# Refining a minibinder against a bacterial FHA domain-containing protein

The starting design was a helical, 90-residue minibinder that sat mostly on the loops of its target, a bacterial FHA domain-containing protein.

Target sequence: MMDEGPLNEAQSVNAAKSSSRRIGRFVIEIMNGPEDGRIIECREFPITIGRASDNIVHLPYDHLISRHHATIEREGDSLTLTDLKSTNGTFFREHKVQGQVAIDLNKLLRVGATLLTVRLRSVKG

Starting binder: MNKFSKLLFGGGEKDAEKFLQEKLAEIVKSGKASDEIVKAVFKKIGLDPSFLDQFSKYIRDRFEDVSDEELPVLIFNFLYTFYNLYKQLQ

The predicted pose of the binder on its target:
């Protein structure tokens, strides 16, 4: 049984490449589950999250996550978490995201059963 | 083997394990839990309700600024992920 309707192909992923920022290095840290402690370097926005292999944050072991579940975009100094009409919802600090919400670094996000944080890693200089 | 691993893997009947999986998945999907729900789940799987304090301390020590509203859902999310990890090792 399909649990999600995919967005029309990968257009949302491709559109986000034009807005990339490279001032610092953003990373996603996985905070629980079999990949607890894994760091994913994110070089461009949007950061795509889902069970399908074309996501930047690829979570194939989470059976509660949609193939294309959520994205994180950067707009100026803000980060915005968008739920892509996922089957089980996207949560920020355990509040369900209605469409999209502004988020903070180092706070818990949840997609399916997977907990994540967005961190800004120091770069030399 | 720590207390949590023993209670999740070694202390349950097969019916308790199924109940835990279903209830935890339900709570993870809804993003809602209350102290009453937490205590009922702990009782069903044979976990002493005093472990609620121990789970709470573990989560607050690991993560900064966990609100009281977040905490019950995070407890269940960790129990759910521990249970699924245990099943993968079977």
């Amino acid at each position: 049984m399909m649990d999600e309707g995919p967005l029309n192909e990968a257009q949302s992923v491709n559109a986000a490449k034009s807005s990339s920022r490279r001032i610092g290095r953003f990373v996603i840290e996985i905070m629980n589950g079999p990949e607890d402690g894994r760091i994913i370097e994110c070089r461009e926005f949007p950061i795509t999250i889902g069970r399908a292999s074309d996501n930047i944050v690829h979570l194939p072991y989470d059976h509660l996550i949609s193939r294309h579940h959520a994205t994180i975009e950067r707009e100026g100094d803000s980060l915005t978490l968008t739920d892509l009409k996922s089957t089980n919802g996207t949560f920020f600090r355990e509040h369900k995201v209605q469409g999209q919400v502004a988020i903070d670094l180092n706070k818990l996000l949840r997609v399916g059963a997977t907990l994540l944080t967005v961190r800004l890693r120091s770069v030399k200089g | 083997m720590n207390k949590f691993s023993k209670l999740l893997f070694g202390g349950g009947e097969k019916d308790a394990e199924k109940f835990l999986q279903e209830k935890l998945a339900e709570i993870v999907k809804s993003g809602k839990a209350s102290d009453e729900i937490v205590k009922a789940v702990f009782k069903k799987i044979g976990l002493d309700p005093s472990f609620l304090d121990q789970f709470s301390k573990y989560i607050r020590d690991r993560f900064e600024d966990v609100s009281d509203e977040e905490l019950p859902v995070l407890i269940f999310n960790f129990l759910y992920t521990f249970y699924n990890l245990y099943k993968q090792l079977q």

Binder helix 5 lay across target E94, L108, A113 and L115, helix 2 met target L64, N88 and R110, and helix 4 with its following loop reached target M31, D36, R93 and K107. All structures and binding outcomes here were computed, not measured.

## Helix 2 and the interface loops

With binder edits I27V and V28L, the predicted hold on the target was far stronger. L28 kept valine's contacts with target L64 and A113 and its backbone hydrogen bond to target R110, and added packing against that arginine. Position 27 made no lasting contact either way, so leucine's longer reach is the likelier cause, though it was not isolated. This mutant became the baseline.

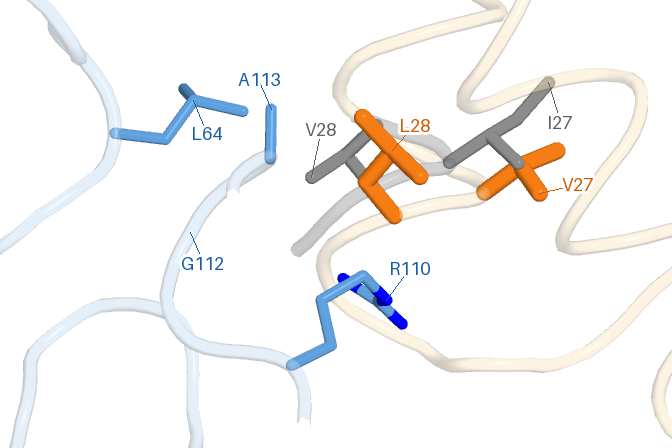
V28L and I27V near target L64, R110 and A113, with old side chains gray, new ones orange and target residues blue. These views use one predicted model apiece and draw its polar contacts as dashes; some don't hold up in repeat predictions, and the text doesn't count them.

The L28W/R62Y mutant was compared with the baseline, and its predicted binding was far worse. It could not be placed reliably. The edits removed both the snug leucine and an arginine that bonded to target D36 and the M31 backbone, so either could be responsible.

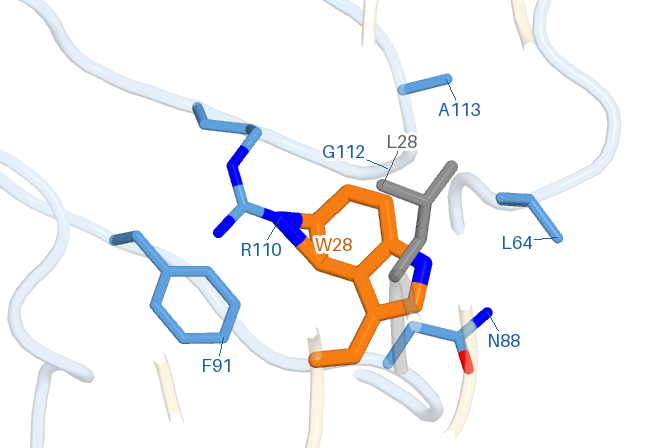
L28W beside target L64, F91, R110 and A113.

In silico, the affinity of L28R/S30Y fell far below the baseline's, with no dependable pose. Arginine may have been repelled by target R110, and tyrosine may have been too large where S30 had only grazed target F91.

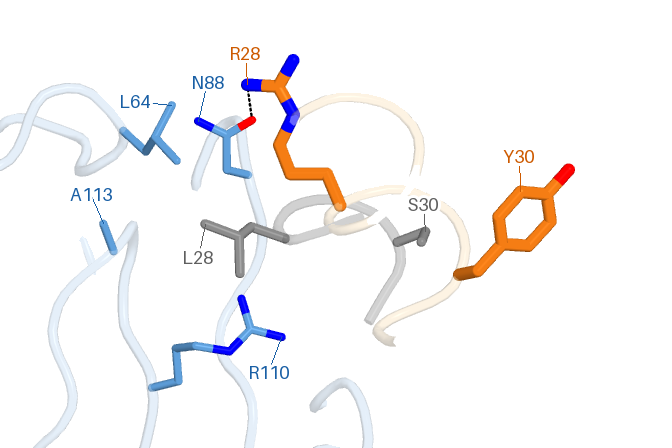
L28R and S30Y near target L64, N88 and R110.

In the D65G/L85M mutant, the modelled association was about as strong as the baseline's, so neither edit was kept. Glycine retained the backbone hydrogen bond to target R93 but lost the salt bridges to target R93 and K107, suggesting that these mattered little. Position 85 shifted its packing from target P34 to G33.

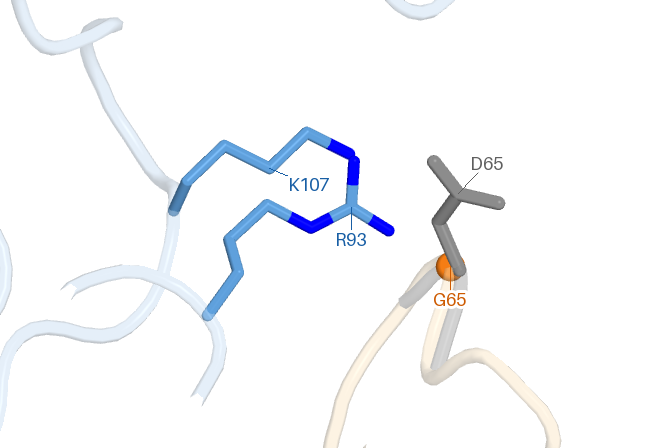
D65G beside target R93 and K107.

With G31F and D65E, the expected hold was far weaker, and no trustworthy pose emerged. G31 had skimmed target F91, E94 and R110. Since D65E preserved the charge facing target R93 and K107, the ring replacing a flexible glycine is the stronger suspect.

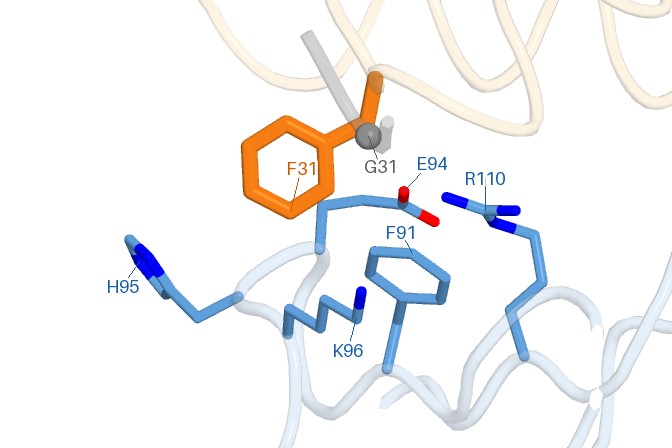
G31F near target F91, E94 and R110.

## Helices 4 and 5

Set against the baseline, N77A/T81Q was predicted to bind better. A77 still packed on target A113 but gave up the hydrogen bond to its backbone. Q81, replacing a threonine that scarcely reached the target, took over that bond, added another to target T114, and rested against target G33 and A113. Binder F78 also gained packing on target N32 and L115. Glutamine's length probably put its amide within reach of these polar partners. Both edits entered the baseline.

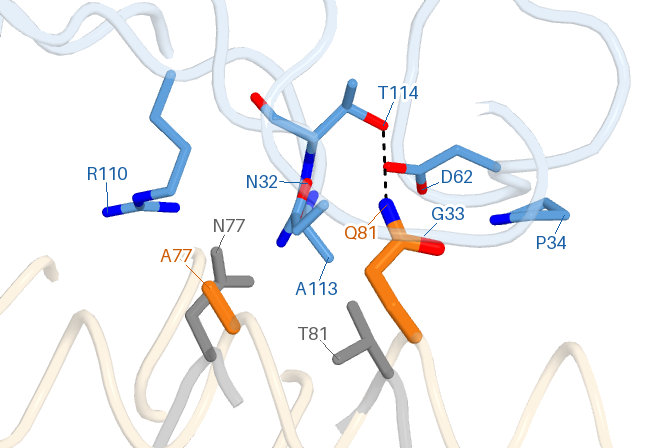
T81Q and N77A near target G33, A113 and T114.

The computed affinity of R62K/Q88A was on par with the baseline's, and the edits were dropped. Lysine kept the salt bridge to target D36 but lost the hydrogen bond to the target M31 backbone, while alanine shed faint contacts with target P34 and Y61. Neither loss appeared costly.

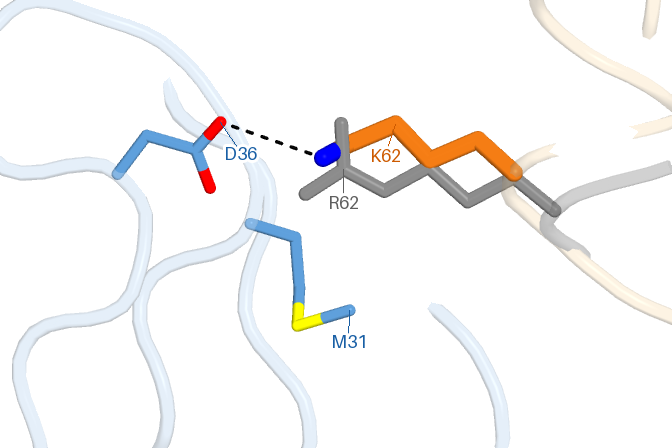
R62K beside target M31 and D36.

## Where helices 2 and 5 meet the target

In L28Q/Y80L, the modelled association was far weaker than in the baseline. Q28 hydrogen-bonded to target R110 and leaned on target F91, leaving target L64 and A113. L80 kept target A113 but lost target L64, and binder Q81 lost its bond to the target A113 backbone. The new polar contact apparently could not make up for the disturbed packing.

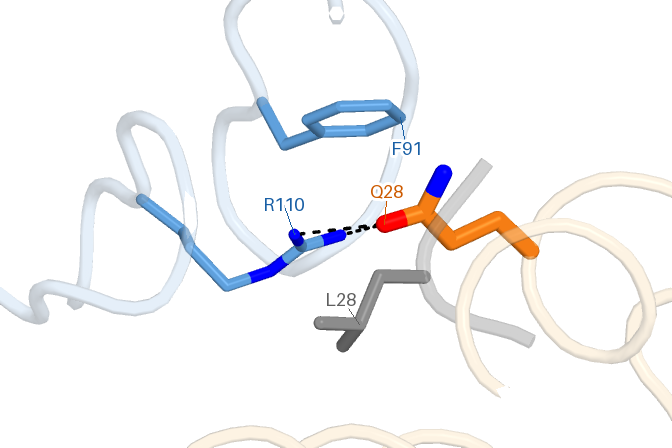
L28Q near target F91 and R110, with the old binder laid onto the new pose.

With L28E and Y80V, the predicted hold was also far weaker. E28 formed a salt bridge with target R110, yet both edited positions lost target L64, and binder Q81 again lost its bond to target A113. Pairing a nearby charge seems a poor trade for a well-fitted hydrophobic side chain.

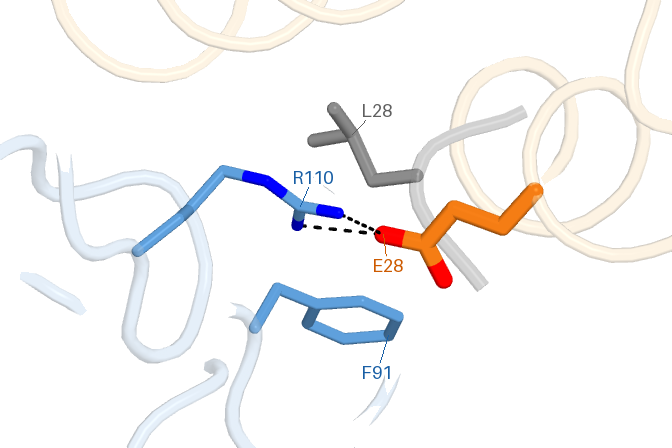
L28E near target F91 and R110, with the old binder overlaid on the new pose.

The L28F/G31W mutant was judged far worse than the baseline in predicted binding. Neither ring made a stable target contact, so leucine's interactions went unreplaced, and binder V73 and L74 came away from target E94. The added bulk probably kept helix 2 from seating.

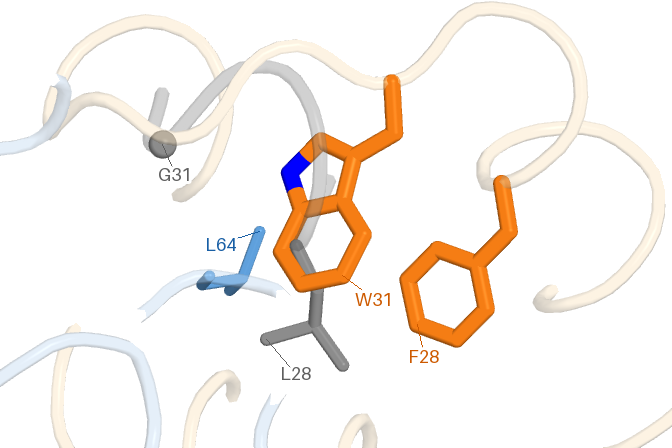
L28F and G31W with target L64, the old binder superposed on the new pose.

In silico, the affinity of V73R/Q81T declined sharply. R73 added a salt bridge and a hydrogen bond to target E94, where valine had only packed, but it also brought positive charge close to target R110. T81 bonded to the target G33 backbone in place of target A113 and T114. Repulsion, the shorter side chain at 81, or both could explain the drop.

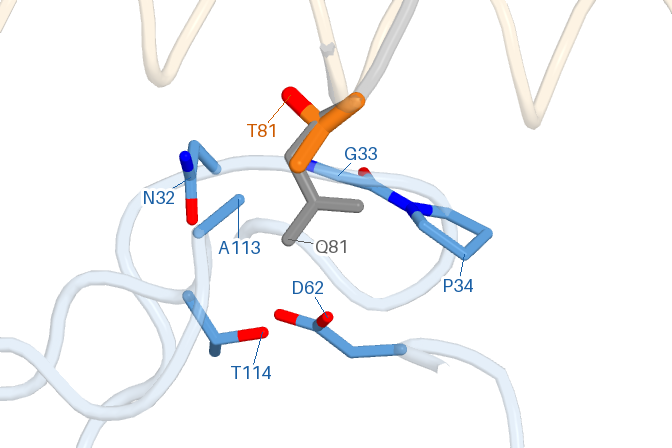
Q81T near target G33, A113 and T114.

In G31W/V73Q, the expected association was far weaker than in the baseline. Unlike glycine, W31 packed on target L64, R110 and A113, while binder L28 lost target L64, A113 and its hydrogen bond to R110. Tryptophan seems to have displaced leucine from its seat. Q73 lay against target E94 as valine had.

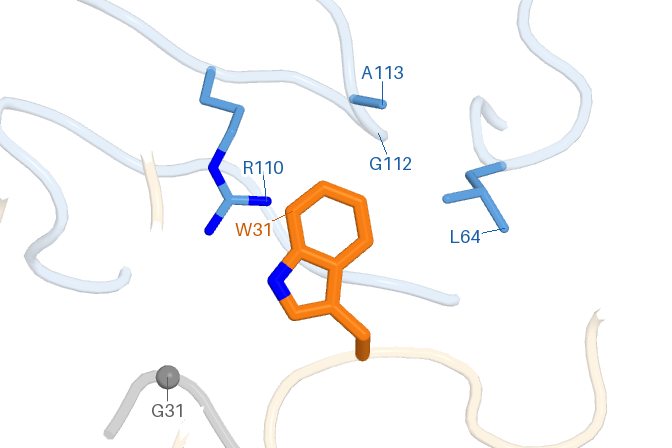
G31W near target L64, R110 and A113, with the old binder laid onto the new pose.

## Helix 5 and the loop before it

With Y80S and N84Q, the predicted hold was stronger. N84 had only brushed target Y61, whereas Q84 packed on target D62 and hydrogen-bonded to it and to the target H63 backbone. S80 gave up most of tyrosine's contact with target L64 and A113, and binder L28 also lost target L64. The longer amide's bonds plausibly outweighed these losses, though removing the ring may itself have helped. Both edits joined the baseline.

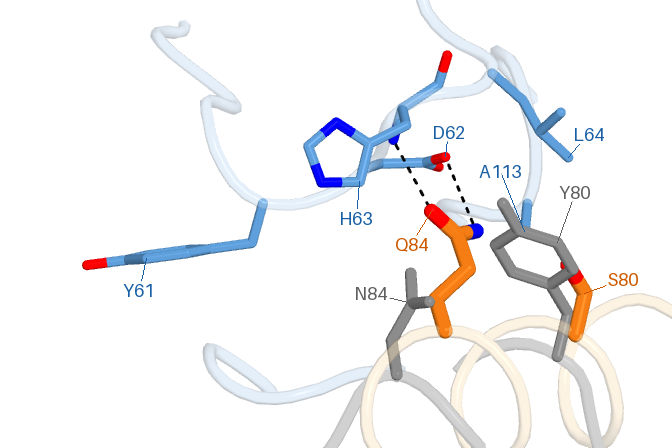
N84Q and Y80S near target D62, H63 and L64.

Compared with the baseline, F9L/E69S had roughly equivalent predicted binding and was not kept. Position 9 stayed off the interface, and S69 just grazed target E94, where glutamate had made no persistent contact. Binder S67 gained a hydrogen bond to target E94 as binder V73 and L74 lost their packing there, changes that may have offset each other.

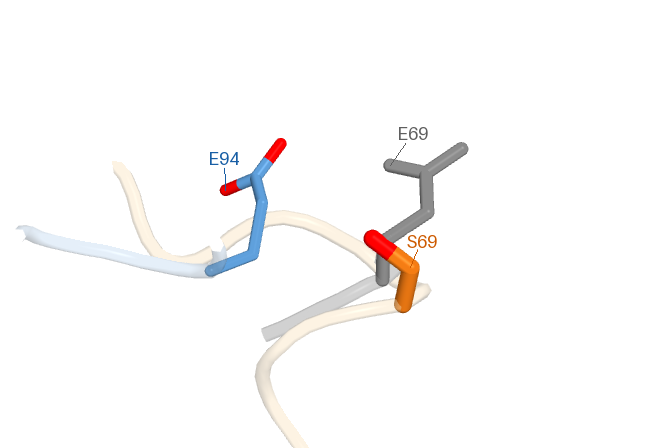
E69S beside target E94.

The computed affinity of K57E/D65N was about level with the baseline's, which stayed in place. Position 57 had no stable contact before or after. N65 lost the salt bridge to target K107 and the backbone hydrogen bond to target R93, again suggesting that this loop position contributed little.

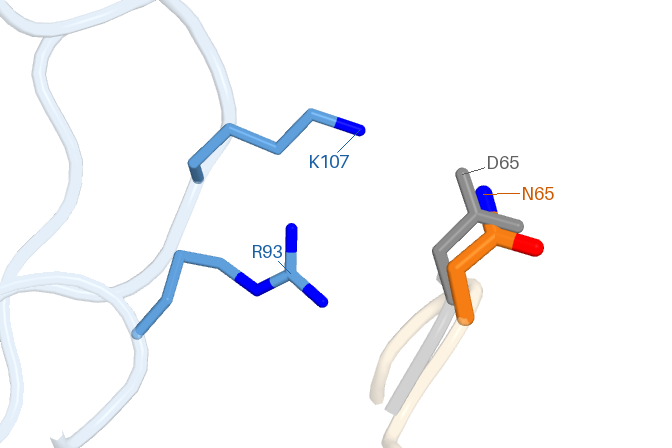
D65N beside target R93 and K107.

In P72N/Q81N, the modelled association was weaker than in the baseline. The shorter N81 bonded to target N32 and the G33 backbone instead of target A113 and T114, resembling the earlier threonine. Position 72 stayed clear of the target, although replacing proline could have altered the helix.

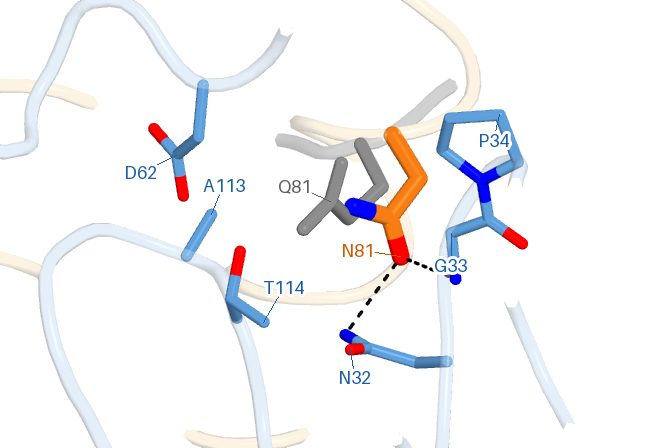
Q81N near target N32, G33, A113 and T114.

## The whole interface

The best design carried I27V, V28L, N77A, Y80S, T81Q and N84Q. It was predicted to bind far better than the start, with a confidently modelled interface.

Final binder: MNKFSKLLFGGGEKDAEKFLQEKLAEVLKSGKASDEIVKAVFKKIGLDPSFLDQFSKYIRDRFEDVSDEELPVLIFAFLSQFYQLYKQLQ

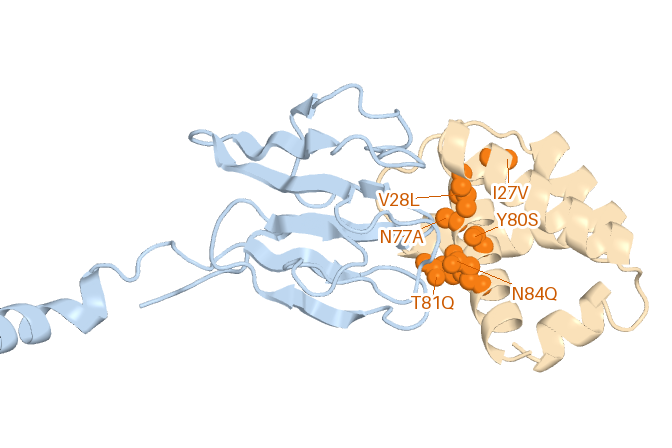
The final complex, with the target pale blue, the binder pale orange and side chains that differ from the start as orange spheres.

Because edits came in pairs, preferences at single positions remain inferences. The predictions favor leucine at binder position 28, against target R110 and A113, and glutamines at 81 and 84, long enough to hydrogen-bond with target A113/T114 and D62/H63. Small residues at 77 and 80 accompanied those gains. Binder F63, L74 and F78 supplied hydrophobic packing around target M31, L108 and L115, but were never varied, while position 65 tolerated losing its charge.

The predictions favor avoiding aromatic, polar or charged residues at binder position 28, rings in place of G31, shorter side chains at 81, and possibly arginine at 73.